The site on NrdH-redoxin from Actinomycetes poses a mixed chemical problem: tryptophans and aliphatic side chains lie among acidic and basic residues, so a binder must cover nonpolar surface while accommodating both kinds of charge. The candidate is an 89-residue minibinder. All structures here, and every gain, loss or neutral effect, are computed rather than measured.

Target sequence: MTLIRKPGCHLCDDAGAVVERVCAEVGAAWEERDITQDEELHRTYWEQIPVVLVDGVQHTFWRVDPDRLRRALTG

Starting binder: GKKLSKKEKKKFRRSMRNIIKMAKEGGPNEEVVHQLELAVDYMELYEGLSKKDVRDMRAIIRFLIKEPQFSRKEKREFRRLLREVEKLL

Predicted structure:
């Protein structure tokens, strides 16, 4: 699972908290990607961050529902 | 530098319209603020947006500052973003 975000982003902090909790519950690995460090990510995702990718496929943007994420990771 | 394509410029202009639409529809303040912050950051990083685009963003922020739905803290952030946009003119 990948969380695409930037520093100083309140919605990103909220999404990060949900992602951390759910991934710990189900034993899923996850990583963060910072759009300020990658022009291609910034051009692609800037208006939608935070973006959650599950197996490289966009699951959601802006807000993360923990139940939907749990189902996507375990489904 | 970091020059925008025609498609990317259209996407940016759509983002500006969405900000106004959300604010006029009484959408969640946090999402309006978030989308505005992302758009101003984008405008600062890339080349190819016209002076008209920058003036349009300035007008959007001036509109948001006047809207009663936003808190004093949110309006303070809008004024910070207004200063950033004015540097591009």
């Amino acid at each position: 699972m990948t969380l695409i975000r930037k520093p100083g982003c309140h919605l990103c902090d909220d999404a990060g908290a949900v992602v951390e909790r759910v991934c710990a519950e189900v034993g899923a690995a996850w990583e963060e990607r910072d759009i300020t460090q990658d022009e291609e990510l910034h051009r692609t995702y800037w208006e939608q961050i935070p973006v959650v990718l599950v197996d490289g496929v966009q699951h959601t943007f802006w807000r993360v529902d923990p139940d939907r994420l749990r189902r996507a990771l375990t489904g | 530098g970091k020059k925008l394509s025609k498609k990317e410029k259209k996407k940016f202009r759509r983002s500006m319209r969405n900000i106004i639409k959300m604010a006029k529809e009484g959408g969640p303040n946090e999402e309006v603020v978030h989308q505005l912050e992302l758009a101003v950051d984008y405008m600062e990083l890339y080349e190819g947006l016209s002076k008209k685009d920058v003036r349009d963003m300035r007008a959007i922020i001036r509109f948001l500052i006047k809207e009663p739905q936003f808190s004093r803290k949110e309006k303070r952030e809008f004024r910070r973003l207004l200063r950033e946009v004015e540097k591009l003119l």

The binder approaches mainly through its first two helices. Each trial mutates the parent sequence, meaning the best design so far, and is compared with it.

## Trial 1: M16Q+L45S

As a variant of the parent sequence, M16Q+L45S is a stronger predicted binder. Binder position 16, in helix 1, has no lasting target contact as Met or Gln. In helix 2, Leu45 rests against target His42, which the smaller Ser45 only grazes. Binder Asp41 trades its salt bridge with target Lys6 for a hydrogen bond to that histidine. Binder Tyr46 gains contact with target Glu39, while binder Leu38 loses target Lys6. Serine may make room for this rearrangement, but neither mutation is tested alone. Both carry forward.

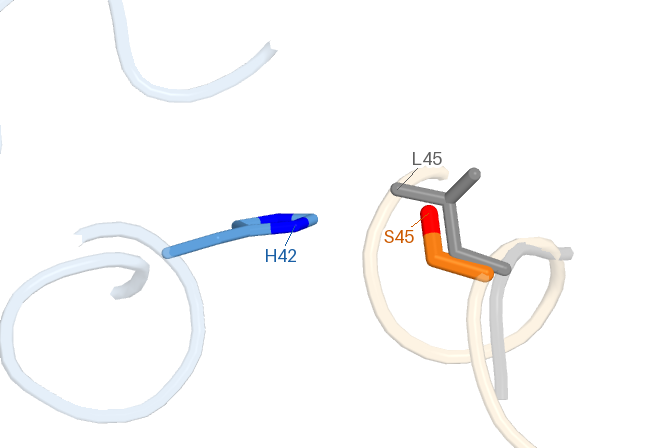
L45S beside target His42, with the old side chain gray, the new one orange and the target residue blue. In every panel, a dashed line is a polar contact in that particular model; the text counts only contacts that most of the models share.

## Trial 2: H34Q+Y46E

Variant H34Q+Y46E gives a large loss in predicted affinity. In the parent sequence, His34 of helix 2 lies against target Leu11 and Trp62 and hydrogen-bonds to the target's Ile49 backbone. Binder Tyr46, in a loop, covers target Glu39, His42 and Arg43. The variant cannot be placed reliably, but losing both rings plausibly weakens two separate patches.

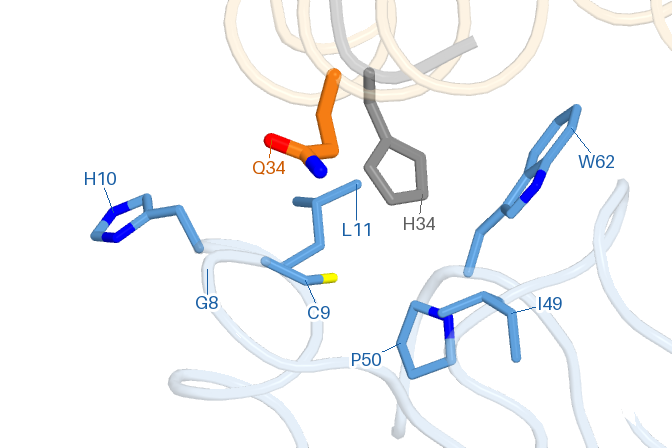
H34Q near target Leu11, Ile49 and Trp62.

## Trial 3: E8G+F12Q

With E8G+F12Q, predicted binding suffers badly. In helix 1, binder Glu8 normally forms a salt bridge with target Arg43, and binder Phe12 leans on target Trp46. No dependable complex emerges, though glycine cannot supply the charge and may loosen the helix, and glutamine is a poor substitute for an aromatic face.

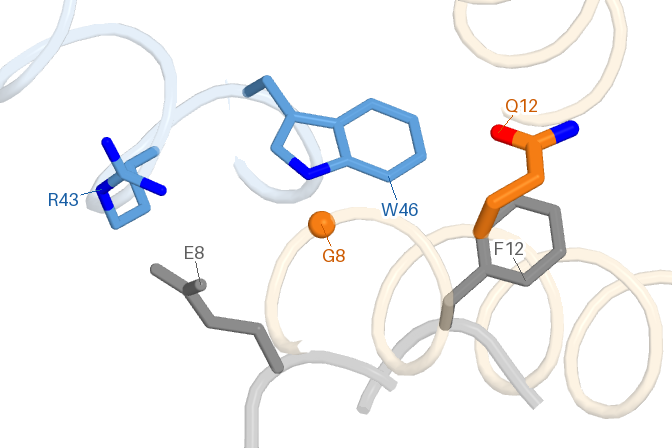
E8G+F12Q with target Arg43 and Trp46.

## Trial 4: R14Y+L38F

The computed binding verdict on R14Y+L38F is much worsened. Binder Arg14, in helix 1, makes no persistent target contact, whereas Leu38 of helix 2 nestles among target Trp46, Glu47 and Ile49. Phenylalanine may be too bulky there, but the variant's placement is uncertain and R14Y could contribute.

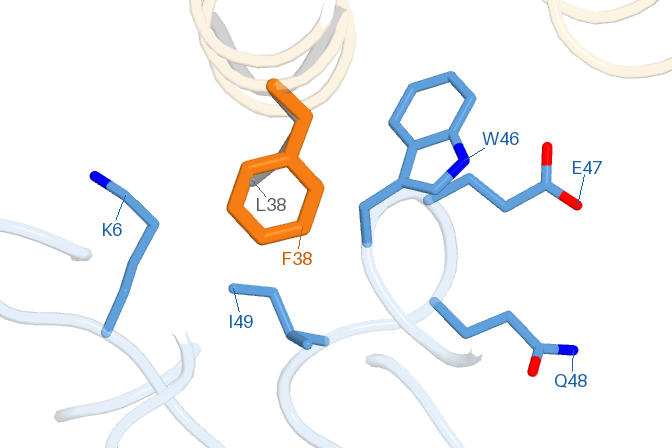
L38F overlaid on the parent pose, near target Trp46, Glu47 and Ile49.

## Trial 5: L38I+A39E

L38I+A39E seems to diminish predicted affinity sharply. Binder Ile38 keeps leucine's contacts with target Glu47 and Ile49 but loses Trp46. Next door in helix 2, Glu39 presses on that tryptophan, which Ala39 only brushes. Binder Ser15 also loses the tryptophan, although binder His34 gains packing with target Ile49. A carboxylate against the indole, the branching of isoleucine, or both may spoil the fit.

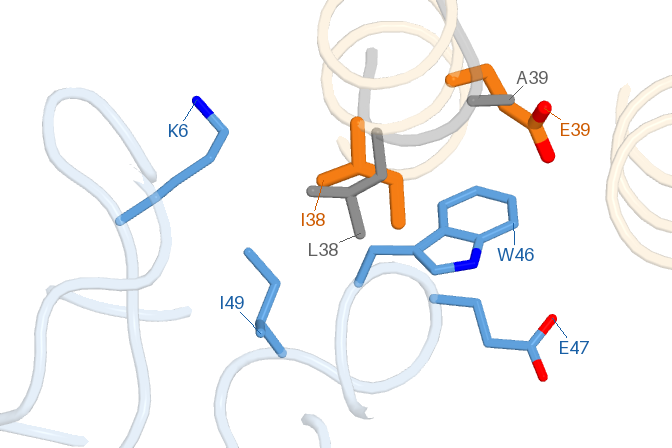
L38I+A39E with target Lys6, Trp46, Glu47 and Ile49.

## Trial 6: E30F+Y46E

Relative to the parent sequence, E30F+Y46E is modelled as a far weaker binder. In helix 2, binder Phe30 still touches target Leu11 and Arg63 but cannot reproduce the glutamate's salt bridge, and binder Glu31 loses its own bridge to that arginine. Binder Glu46 retains only packing against target His42, giving up tyrosine's hydrogen bond and its contacts with target Glu39 and Arg43. Both ends of the interface appear to pay.

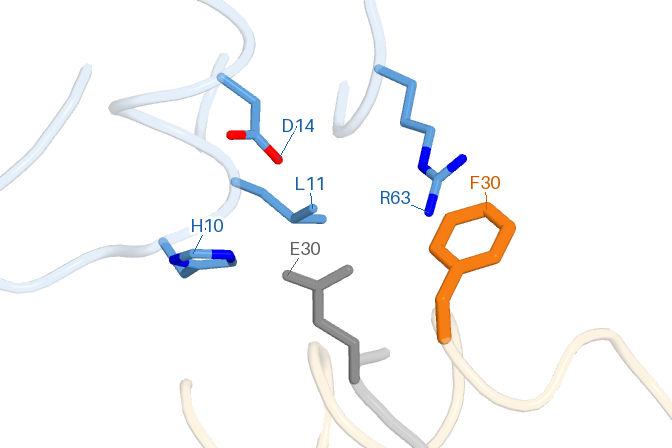
E30F among target His10, Leu11, Asp14 and Arg63.

## Trial 7: K11H+L38F

Variant K11H+L38F brings a steep loss of predicted affinity. Binder Lys11, in helix 1, ordinarily pairs with target Glu47 and hydrogen-bonds to the target's Thr44 backbone. Histidine is shorter and mostly neutral, and binder Phe38 may again crowd the leucine's space. Without a trustworthy bound structure, both explanations remain inferences.

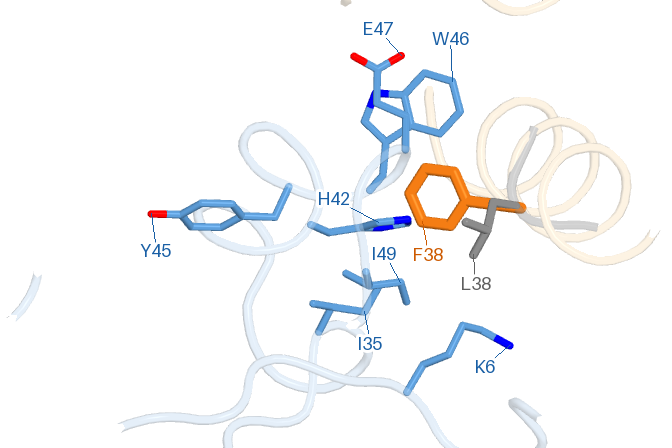
L38F superimposed on the parent pose, with target His42, Trp46, Glu47 and Ile49.

## Trial 8: D41T

In the case of D41T, modelled binding suffers severely. Binder Asp41, in helix 2, hydrogen-bonds to target His42, and the threonine variant finds no convincing pose. This single mutation shows that the position matters, perhaps because a neutral, branched side chain neither replaces the carboxylate nor suits the helix.

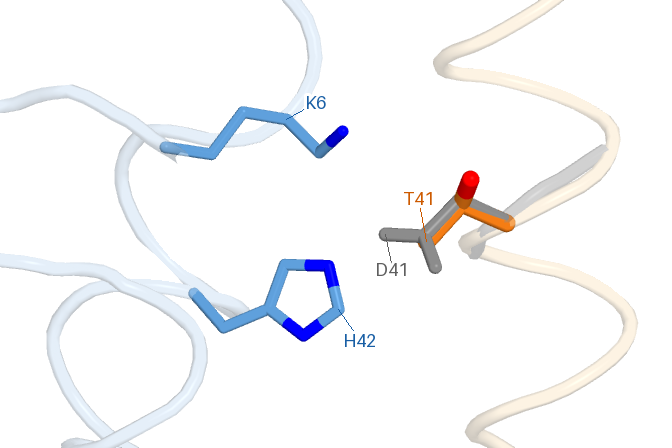
D41T overlaid on the parent pose, beside target Lys6 and His42.

## Trial 9: F12W+E30D

For F12W+E30D, the predicted verdict is greatly worsened binding. Both mutations preserve chemical class, yet the complex becomes uncertain. Tryptophan may overfill the space where binder Phe12 meets target Trp46, while aspartate may be too short to keep binder Glu30's bridge to target Arg63.

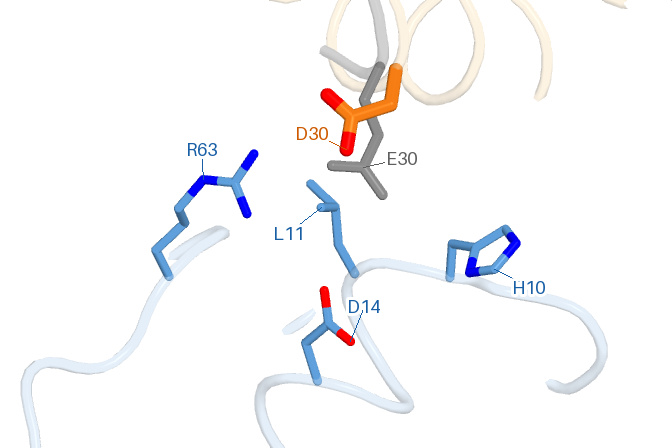
E30D superimposed on the parent pose, near target Leu11, Asp14 and Arg63.

## Trial 10: E31Y+Y46W

E31Y+Y46W appears to diminish computed affinity. In helix 2, binder Glu31 touches target Trp62 and forms a salt bridge with target Arg63. Its replacement, Tyr31, contacts both and target Leu11, but carries no charge. Binder Trp46 keeps the tyrosine's contacts, and binder Gln35 gains hydrogen bonds to target Trp62 and the Glu47 backbone. The lost bridge may outweigh these additions, though the contacts do not settle the cause.

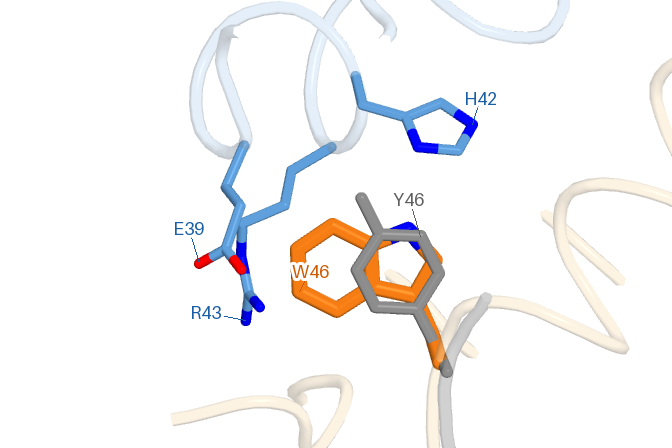
Y46W with target Glu39, His42 and Arg43.

## Trial 11: E30N+Y42A

As a variant of the parent sequence, E30N+Y42A is expected to bind far more weakly. Asparagine removes the charge that binder Glu30 offers target Arg63. Alanine removes the helix 2 ring that, in the starting complex, lies against target His42 and Trp46. Either could matter, and the variant's orientation is unresolved.

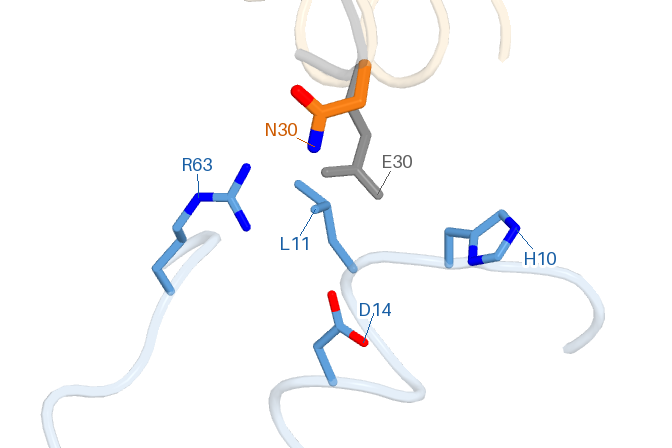
E30N overlaid on the parent pose, with target Leu11, Asp14 and Arg63.

## Trial 12: K11R

Variant K11R yields a gain in predicted affinity. Binder Arg11 no longer packs against target Glu47 but preserves lysine's salt bridge to it and the hydrogen bond to the target's Thr44 backbone. It adds another to the backbone of target Arg43. The broad guanidinium group probably helps by reaching several acceptors at once. K11R joins the parent sequence.

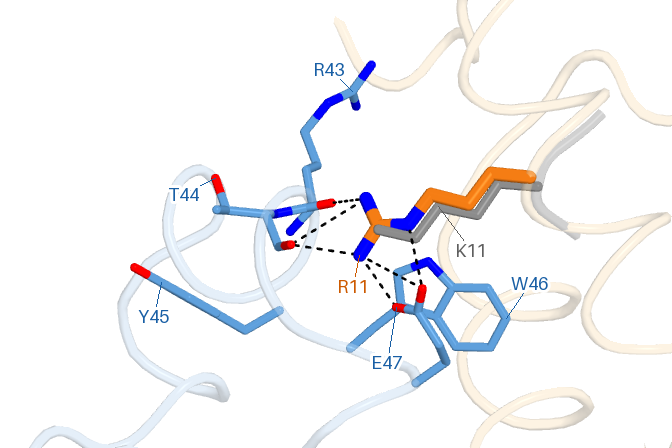
K11R alongside target Arg43, Thr44 and Glu47.

## Trial 13: E8K

With E8K, predicted binding suffers heavily. Binder Glu8's salt bridge to target Arg43 gives way to two neighbouring positive charges. Binder Lys3 loses its backbone hydrogen bond to that arginine, and binder Tyr46 loses target Glu39. Charge reversal is the likely cause, and a new bridge from binder Lys2 to target Glu39 does not compensate.

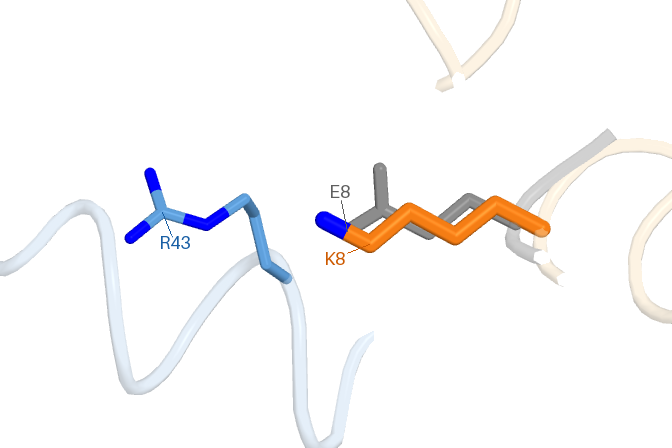
E8K next to target Arg43.

## Trial 14: E30F

The modelled verdict on E30F alone is worsened binding. Binder Phe30 keeps contact with target Leu11 and removes the like-charge encounter with target Asp14, but forfeits the bridge to target Arg63. Glutamate's attraction apparently outweighs its repulsion. The loss is smaller than for E30F+Y46E, suggesting that Y46E also costs something, although the parent sequences differ.

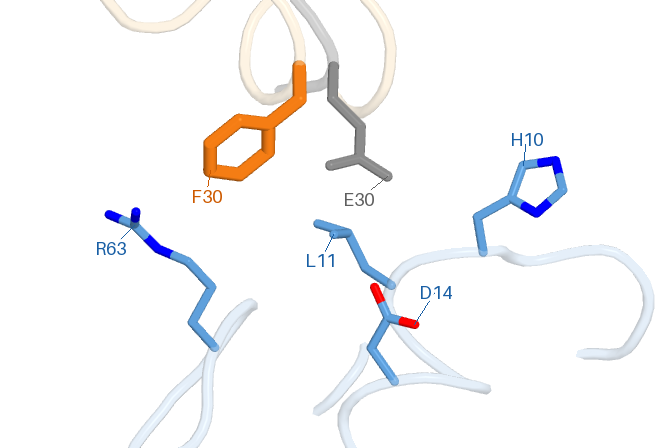
E30F beside target His10, Leu11, Asp14 and Arg63.

## Trial 15: H34F+L38M

H34F+L38M seems to reduce predicted affinity greatly. Phenylalanine keeps a ring at binder position 34 but cannot make histidine's hydrogen bond to the target's Ile49 backbone. Methionine puts a longer chain where binder Leu38 meets target Trp46, Glu47 and Ile49. No reliable pose is available to distinguish these possible causes.

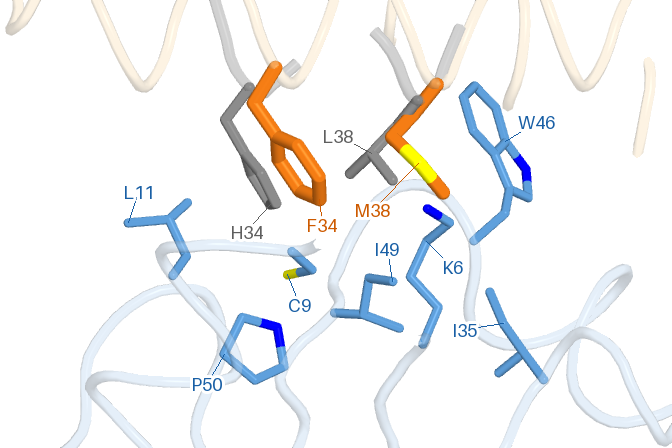
H34F+L38M near target Leu11, Trp46 and Ile49.

## Trial 16: Q35L+L38A

Against the parent sequence, Q35L+L38A is a stronger predicted binder. In helix 2, binder Leu35 keeps glutamine's contact with target Trp62 and also reaches target Glu47. Binder Ala38 retains target Trp46 while releasing Glu47 and Ile49. Moving nonpolar bulk one helical turn may let the helix seat better, although neither mutation can be credited separately. Both are kept.

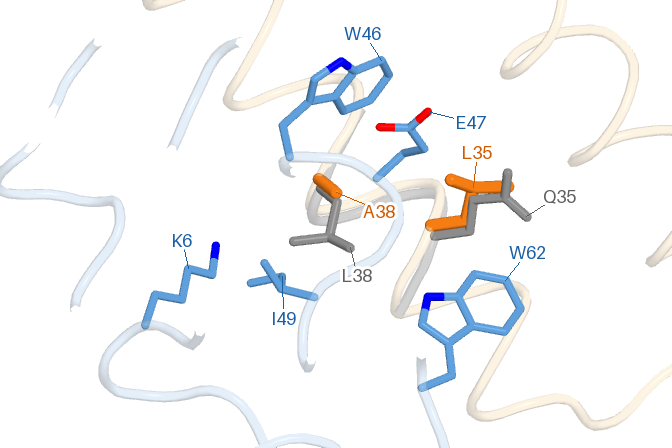
Q35L+L38A with target Trp46, Glu47, Ile49 and Trp62.

## The resulting design

The best design overall is M16Q+L45S+K11R+Q35L+L38A, predicted to bind far better than the start.

Final sequence: GKKLSKKEKKRFRRSQRNIIKMAKEGGPNEEVVHLLEAAVDYMESYEGLSKKDVRDMRAIIRFLIKEPQFSRKEKREFRRLLREVEKLL

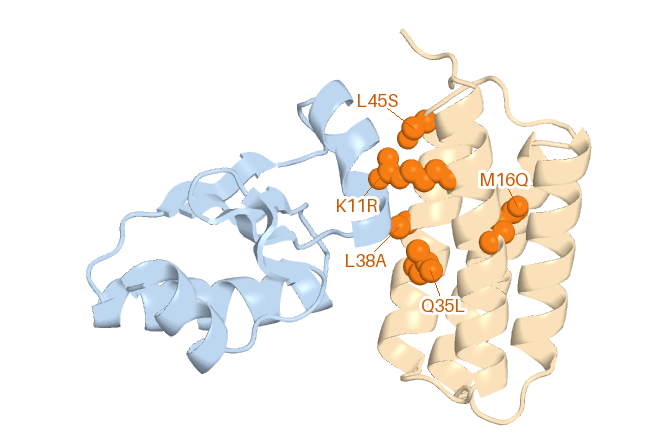
The whole final complex, with the target pale blue, the binder pale orange and side chains that differ from the start as orange spheres.

## What the target wants

The clearest evidence, from single mutations, concerns charge. The predictions favor binder Glu8 facing target Arg43, binder Glu30 facing target Arg63, and binder Asp41 beside target His42. At binder position 11 they prefer arginine, which engages target Glu47 and the nearby backbone together.

Paired mutations support the rest less directly. The favored design covers target Trp46 with binder Phe12 and Tyr42, alongside small alanines at 38 and 39, and meets target Trp62 with binder Glu31 and Leu35. It keeps rings that can hydrogen-bond at binder His34 and Tyr46, and a small serine at binder position 45.

The predictions disfavor lysine at binder position 8, phenylalanine at 30 and threonine at 41. Pairs that put phenylalanine, isoleucine or methionine at 38, or glutamate at 39 or 46, also fare poorly, as does every variant that trades a salt bridge for an aromatic ring.